# A minibinder against a Phytophthora jacalin-type lectin domain

The starting design is a helical minibinder of 67 residues. It lays its first and third helices across a surface made mostly of β-strands on its target, a jacalin-type lectin domain-containing protein from Phytophthora.

Target sequence: MKFFFQALALSATMTHGVAALDDGVLLSEAFGGPHGTKYSDVDLVVPGQTVQSIMIRSGERVNGVGLDITDTSGMPTILYHGGRGGTLKTLELGPDERITGVEAHWGEKGDHTRIKFIKFVTNNNKTVSGGRPTKNIGKDSAPKGYQLGGFYGTCGKELDSVGLVWARIKADGDDDDDDDDDDDDDDDEDYTSDASVSDSDSSSGQAASTY

Starting design: MKEIIEGLLLAQIKALKAGNSKLGKAIMKFSLKFIKAARKNGYLTEKEYQEYKHKFIVMFEIFRPDN

Structure prediction before any mutation:
Amino acid sequence: MKFFFQALALSATMTHGVAALDDGVLLSEAFGGPHGTKYSDVDLVVPGQTVQSIMIRSGERVNGVGLDITDTSGMPTILYHGGRGGTLKTLELGPDERITGVEAHWGEKGDHTRIKFIKFVTNNNKTVSGGRPTKNIGKDSAPKGYQLGGFYGTCGKELDSVGLVWARIKADGDDDDDDDDDDDDDDDEDYTSDASVSDSDSSSGQAASTY
Amino acid sequence: MKEIIEGLLLAQIKALKAGNSKLGKAIMKFSLKFIKAARKNGYLTEKEYQEYKHKFIVMFEIFRPDN
């Protein structure tokens, strides 16, 4: 429940990122419970990316979810969150096919809330689902002109919570003809490996960014 | 160089999605050796090398058989 707000708080240094997220990247509320390790695709989702397939690992509950995407530069990437138990299901998307609807169910096991069932729906009414339905149901649909581009939430060996990252289907520049995508990412995502986040500072500076 | 690595990533995920984990693993092992050699010969920066390495490994691990 609070994960949506926490994602926003985590991007405190990325308050600009939240505003930039409104430039073609939108977040749903999260479904499920607060346990697990945080994950987020927010910084990896780009308007105009191509989603090739959606993946679910599940059994009695949902172990994980993922997207196989091709970014705007042509690079294949998989965004996957959760554990590797359960059985893998994959739905391949056709040309101009995108995921526009998501239904997630959660439930209790012991005192932990977790995702027990998830279903994805495409704009061609194809579906894929995994896990075991419950009475606690959340649904979200892509805003007009948007597709599923990623996830955020918490996980471990299984999916404890899931929020949706909606991405604009049009690349930057389709409205205006592109000239340079968001080359601000051209900070070389140096961040990504490295350096910037993991090392630096007074021990645990990263801890501030880990939630 | 980028196009070659993209082709290897596509081949790996295609094999893994088809359930051919033996082929997927073979492509990953070849690709890791390839990008390591490319780094040594100056065709990749260390940052690029680490990013590609991570992609190959993560792709394989997602599709790893459960047995």
């Amino acid at each position: 429940m609070k994960f949506f707000f926490q994602a926003l708080a985590l991007s405190a240094t990325m308050t600009h990122g939240v505003a930039a997220l409104d430039d073609g990247v939108l977040l749903s509320e999260a479904f499920g419970g607060p346990h697990g390790t945080k994950y987020s695709d927010v910084d990896l989702v780009v308007p105009g990316q191509t989603v090739q397939s959606i993946m679910i690992r599940s059994g009695e509950r949902v172990n994980g979810v993922g997207l196989d995407i091709t970014d705007t530069s042509g690079m294949p990437t998989i965004l996957y969150h959760g554990g590797r138990g359960g059985t893998l299901k994959t739905l391949e998307l056709g040309p101009d096919e995108r995921i526009t609807g998501v239904e997630a169910h959660w439930g209790e096991k012991g005192d932990h809330t977790r995702i027990k069932f998830i279903k994805f729906v495409t704009n061609n009414n194809k579906t894929v689902s995994g896990g075991r339905p419950t009475k606690n149901i959340g649904k979200d649909s892509a805003p007009k002109g948007y597709q599923l581009g990623g996830f955020y939430g918490t996980c471990g060996k299984e999916l404890d919570s899931v929020g949706l990252v909606w991405a604009r289907i049009k690349a930057d520049g389709d409205d205006d003809d592109d000239d340079d995508d968001d080359d601000d990412d051209d900070d070389d995502e140096d961040y990504t490996s490295d350096a910037s986040v993991s090392d630096s500072d007074s021990s645990s500076g990263q801890a501030a960014s880990t939630y | 160089m980028k196009e070659i690595i993209e082709g290897l990533l596509l081949a790996q995920i295609k094999a893994l999605k088809a359930g051919n984990s033996k082929l997927g693993k073979a492509i990953m092992k070849f690709s890791l050796k390839f990008i390591k050699a490319a780094r040594k010969n100056g065709y990749l920066t260390e940052k690029e090398y680490q990013e590609y390495k991570h992609k190959f490994i993560v792709m394989f691990e997602i599709f790893r058989p459960d047995n």

All structures and outcomes here are computed, and none has been checked by experiment.

On helix 1, binder K2, E6, L9 and L10 gather around target S73, M75 and P76, while binder K17 reaches target S53, D68 and E92. Helix 3 runs from target M75 toward a nonpolar patch formed by target M55, I78, Y80 and L88, with target R57 and R84 nearby.

## The end of helix 3

The first mutant combines L10F, I62R and F63D. Binder L10 rests on target P76. Binder I62 touches target I78 and Y80 and hydrogen-bonds through its backbone to target R57, and binder F63 covers target M55, I78 and L88. If these edits are introduced, the predicted verdict for binding is impairment. The mutant has no reliable placement on the target. Two charges on a nonpolar patch are a plausible cause, though the edits cannot be judged separately.

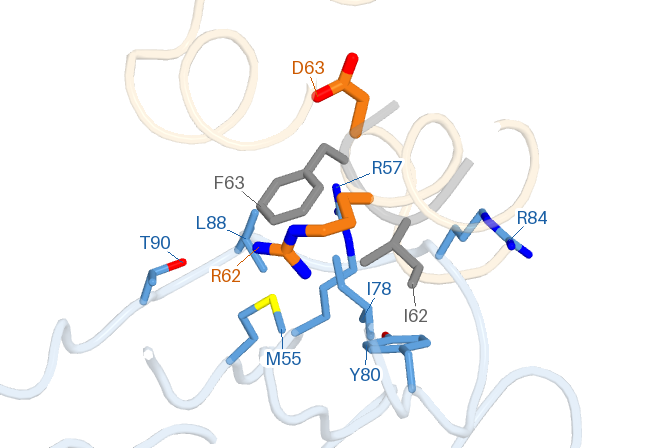
I62R and F63D are overlaid on the earlier pose near target M55, I78, Y80 and L88, with old side chains gray, new ones orange and target residues blue. Only one of the repeated predictions is pictured each time, with dashes for its possible hydrogen bonds; the discussion ignores those that don't recur across predictions.

The next mutant carries K55D, E61D and I62V. Binder K55 hydrogen-bonds to target T77, binder E61 forms a salt bridge with target R84, and binder I62 lies on the nonpolar patch. Per the model, the combination probably lowers affinity. Its pose is too uncertain to read contacts from. Reversing one charge and shortening all three side chains may loosen helix 3, but no single edit can be blamed.

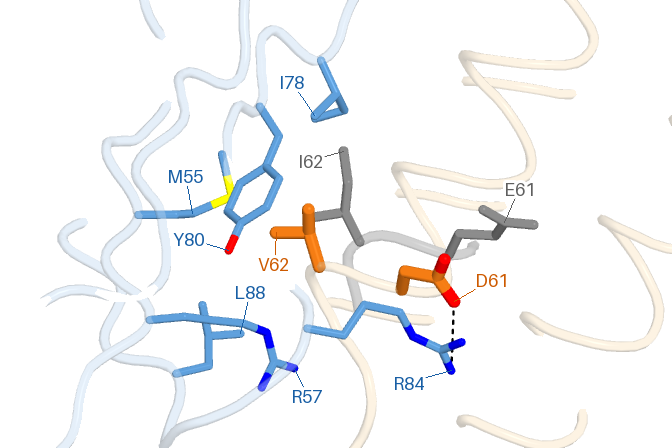
I62V and E61D are shown with target M55, R57, I78, Y80 and R84.

## Helix 1 and the flanks of helix 3

L9P replaces a binder leucine that leans on target P76. The binder with this edit should bind less avidly than the best design so far, which is still the starting design. No dependable pose emerges. Proline lacks the backbone NH that a helix needs, so it may distort helix 1 as well as remove the leucine's contact.

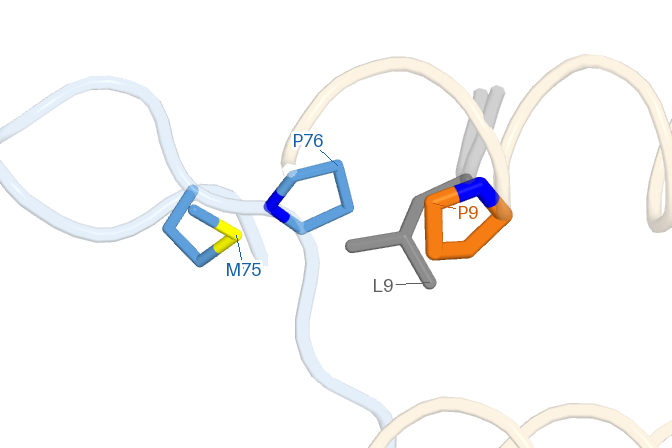
L9P is overlaid on the earlier pose beside target M75 and P76.

R64K sits in the loop after helix 3, where binder R64 hydrogen-bonds through its backbone to target R57. With this edit, the predicted verdict is essentially no change, and it is not kept. Lysine makes the same bond, presumably because a backbone contact depends little on the side chain.

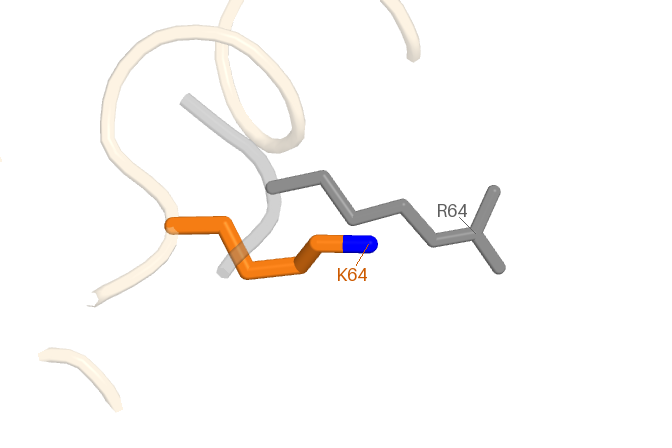
R64K is shown with no target residue close enough to draw.

K17Y replaces the binder lysine that hydrogen-bonds to target S53 and forms salt bridges with target D68 and E92. The model suggests that it lowers affinity. The binder can no longer be placed with confidence, likely because a bulky, neutral ring cannot pair with the two carboxylates as lysine does.

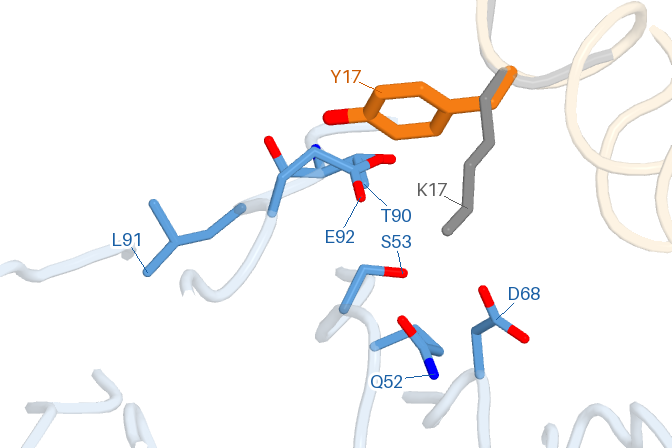
K17Y is overlaid on the earlier pose near target S53, D68 and E92.

L10Y, I13V and K47I come together. Binder L10 touches target P76, binder I13 only grazes target D68, and binder K47, on helix 3, has no lasting target contact. This mutant should bind less avidly than the best design so far. Its pose is unresolved. Both mutants with an aromatic residue at binder position 10 fare poorly, which could reflect crowding, but neither isolates that edit.

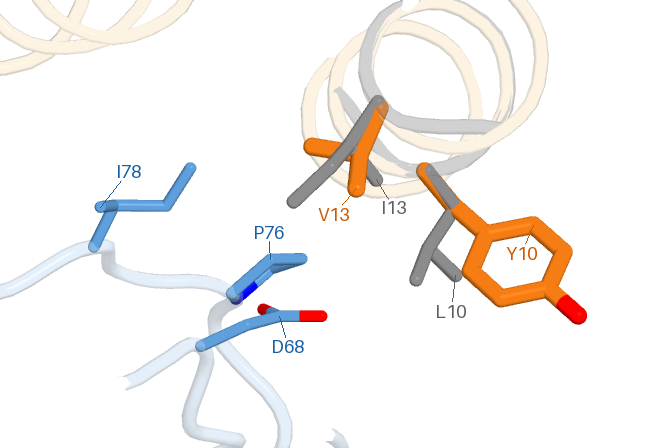
I13V and L10Y are overlaid on the earlier pose beside target D68, P76 and I78.

K47N, K55N and E61W all lie on helix 3. Binder K47 is free of the target, while binder K55 and E61 engage target T77 and R84, respectively. If all three are introduced, binding is predicted to stay about the same, and none is carried forward. Binder N47 remains free, N55 just brushes target M75 and P76, and binder W61 lies against target Y80 and R84. Binder K2 loses its contact with target M75, and binder R64 its bond to target R57. The tryptophan's packing may offset these losses.

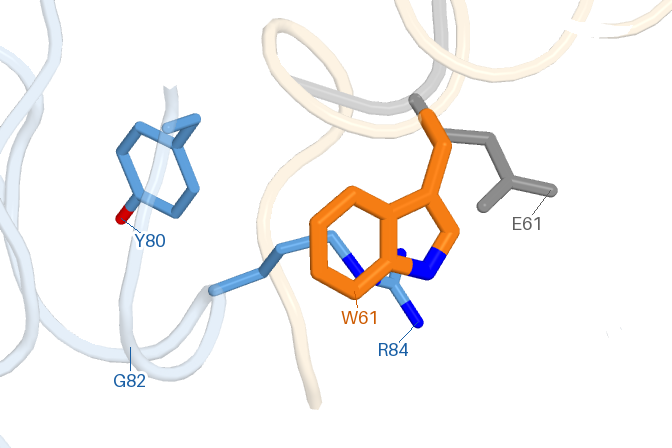
E61W is shown with target Y80, G82 and R84.

L9D returns to the binder leucine on target P76. Per the model, it probably weakens binding. No trustworthy pose results. Since both aspartate and proline do worse here, the position seems to need a nonpolar side chain that also suits a helix.

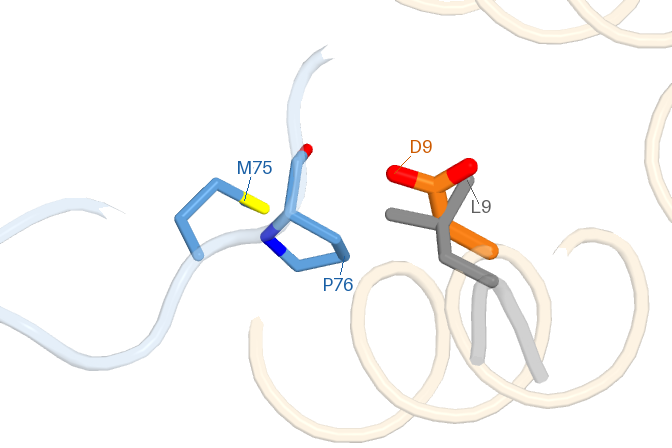
L9D is shown with target M75 and P76.

## The nonpolar patch and the acidic pair

I62W enlarges the binder residue that touches target I78 and Y80. The binder with this edit should bind about as avidly as the best design so far, so isoleucine stays. Tryptophan keeps those contacts and the backbone bond to target R57, and spreads onto target M55, R57, V65 and L88. Binder V58 also meets target Y80. The patch evidently has room for a large ring, but wider contact brings no predicted gain.

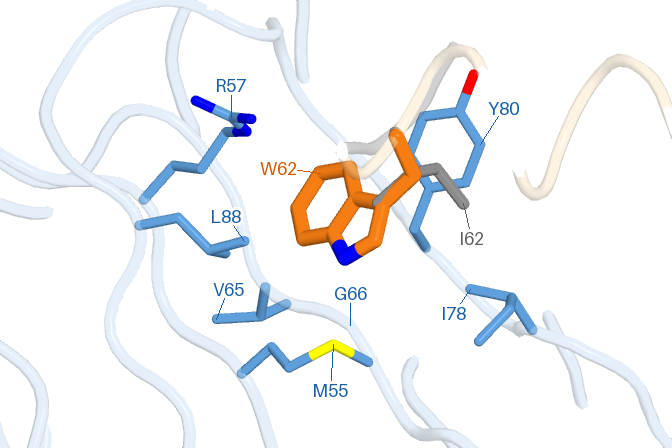
I62W is shown among target M55, R57, V65, I78, Y80 and L88.

K17N puts a short amide in place of the binder lysine that reaches target S53, D68 and E92. The computed verdict for binding is impairment. There is no credible pose, and polarity alone appears insufficient, as asparagine has neither lysine's charge nor its reach.

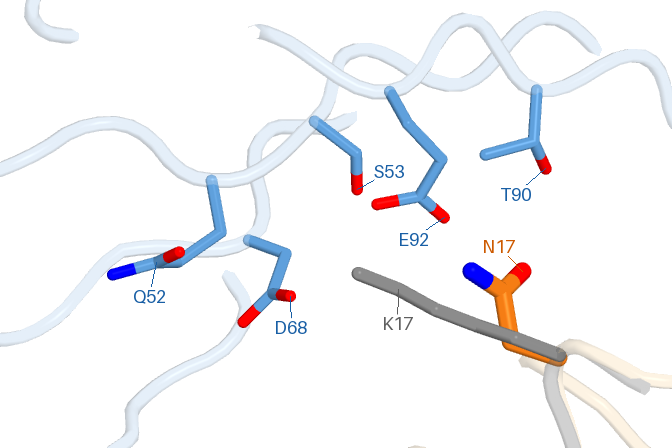
K17N is overlaid on the earlier pose near target Q52, S53, D68 and E92.

K17R offers target S53, D68 and E92 a different positive side chain. According to the model, it probably lowers affinity. The placement is again uncertain. With tyrosine, asparagine and arginine all falling short, the site seems to depend on the shape of lysine's compact ammonium tip as well as its charge.

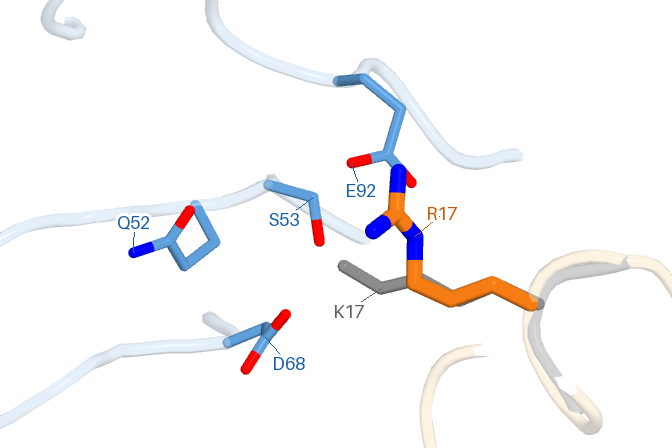
K17R is overlaid on the earlier pose beside target Q52, S53, D68 and E92.

I62V, now alone, trims one carbon from the binder side chain on target I78 and Y80. This mutant should bind far more avidly than the starting design, and it becomes the best design so far. Valine keeps both contacts and the backbone bond to target R57, while binder V58 gains a contact with target I78. Helix 3 may seat better, but tryptophan's neutral result rules out a simple size trend, and the contacts do not explain so large a gain. The earlier setback with I62V therefore probably involves K55D, E61D or both.

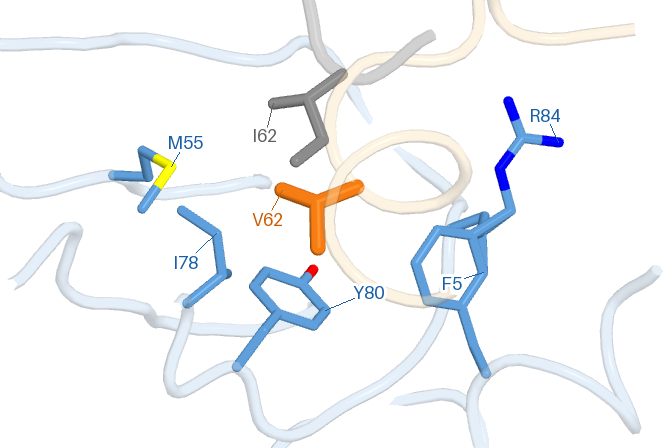
I62V is shown with target M55, I78, Y80 and R84.

## Along both helices

I57M changes a helix 3 residue that has no stable contact with the target. If it is added to I62V, the predicted verdict is little change, and it is not kept. Methionine finds no steady partner either, which may be why it matters little, although the pose shifts and binder E61 loses a backbone hydrogen bond to target R84.

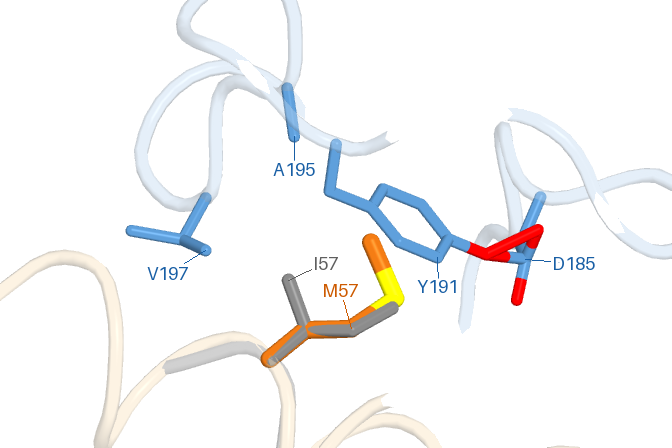
I57M is shown near target D185, Y191, A195 and V197, with the old binder overlaid on the new pose.

E6I replaces a helix 1 glutamate that now lies against target G74 and M75. Per the model, it probably boosts affinity greatly, and it joins I62V in the best design so far. Isoleucine covers target G74, M75 and P76. As the pose shifts, binder K55 gains a hydrogen bond to the backbone of target P76, and binder E61 loses its backbone bond to target R84. The likely benefit is that a largely nonpolar surface now meets a nonpolar partner, avoiding the cost of stripping water from a carboxylate.

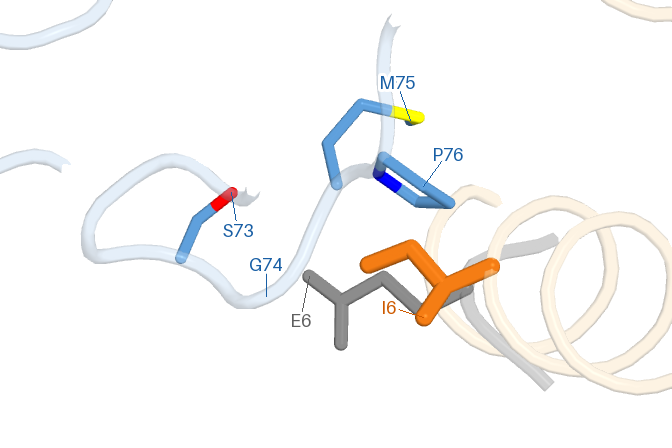
E6I is shown with target S73, G74, M75 and P76.

E3K reverses the charge of a helix 1 residue with no persistent target contact. The binder with this edit should bind about as avidly as the best design so far, and glutamate stays. The pose shifts, but lysine also remains unengaged, so this charge probably matters little to the interface.

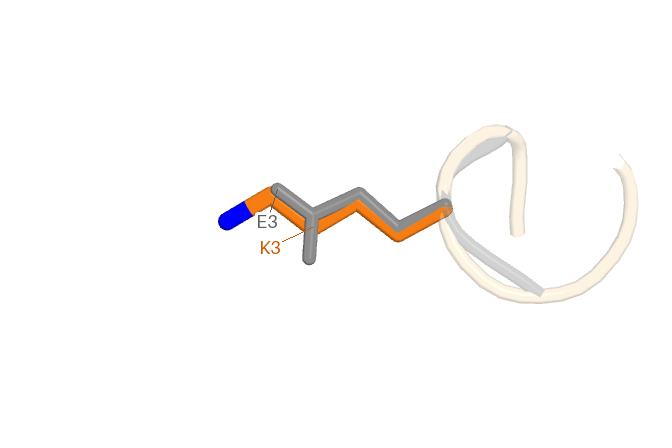
E3K is shown with the old binder overlaid on the new pose and no target residue near enough to draw.

I13K, V58Q and F63L span both helices. Binder I13 now presses on target D68, binder V58 on target I78, and binder F63 on target M55, I78 and L88. If they are introduced together, the predicted verdict is improvement, and all three are carried forward. Binder K13 adds a salt bridge to target D68, binder Q58 still touches target I78, and binder L63 only skims target M55 and I78.

In the shifted pose, binder I5 meets target M75, binder M59 meets target P76, and binder E61 regains its backbone bond to target R84. Binder K17 loses its packing against target E92 but keeps the salt bridge. The new charge pair may outweigh the lost aromatic contact, though the credit belongs to the set.

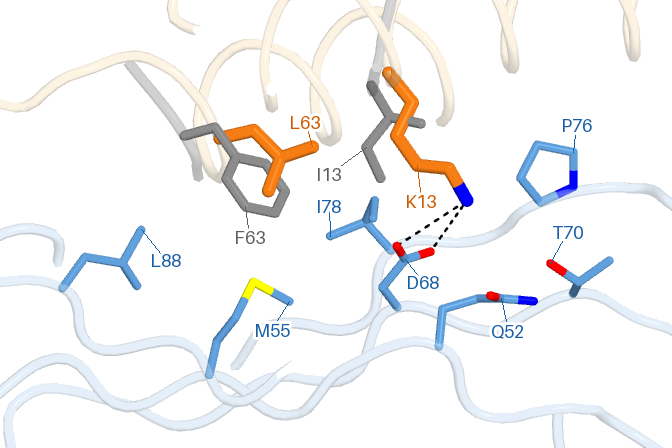
I13K and F63L are shown with target M55, D68, T70, I78 and L88.

I6F puts a ring in place of the binder isoleucine now resting on target G74 and M75. Per the model, it probably lowers affinity, and isoleucine stays. Phenylalanine also reaches target P76, and binder L9 gains target M75. However, binder K2 loses its hydrogen bond to target S73, binder I5 leaves target M75, and binder K55 loses its bond to the backbone of target P76. The ring may be bulky enough to push its neighbors off their partners.

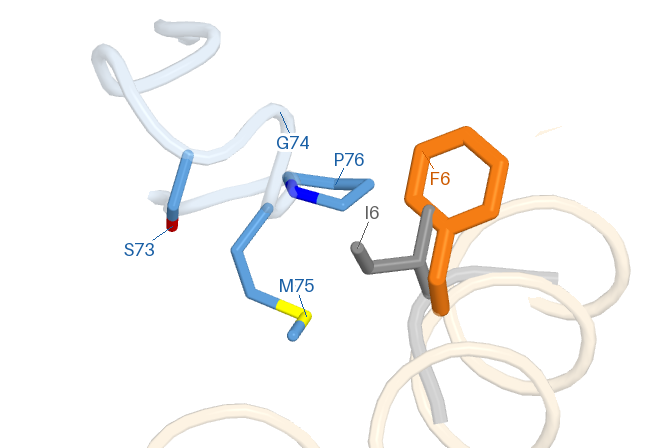
I6F is shown with target S73, G74, M75 and P76.

## The whole interface

The best design overall carries E6I, I13K, V58Q, I62V and F63L. Its interface is modelled with confidence, and it is predicted to bind far better than the start.

Final design: MKEIIIGLLLAQKKALKAGNSKLGKAIMKFSLKFIKAARKNGYLTEKEYQEYKHKFIQMFEVLRPDN

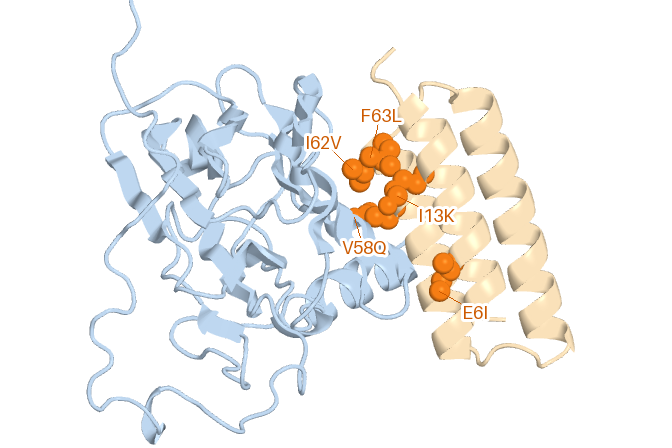
The final complex has the target in pale blue and the binder in pale orange, with side chains that differ from the start as orange spheres.

The predictions favor a nonpolar cover over target G74, M75 and P76, supplied by binder I5, I6, L9, L10, Y52 and M59. At binder position 6, a medium aliphatic side chain is preferred to an acid or a ring. Binder K2 and K55 edge this cover with hydrogen bonds. Target D68 and E92 call for lysine specifically at binder position 17, and a second lysine at position 13 belongs to a favorable combination.

Over target M55, I78 and Y80, the predictions favor valine at binder position 62, with binder Q58 and M59 alongside. At the rim, binder E61 bonds to target R84 and binder D66 pairs with target R57. Edits at binder positions 3, 57 and 64 make little predicted difference. The changes to avoid are replacing binder K17 and putting proline or aspartate at position 9. Less certainly, since they appear only in combinations, the predictions also argue against aromatics at binder position 10, aspartates at 55 and 61, and charges at 62 and 63.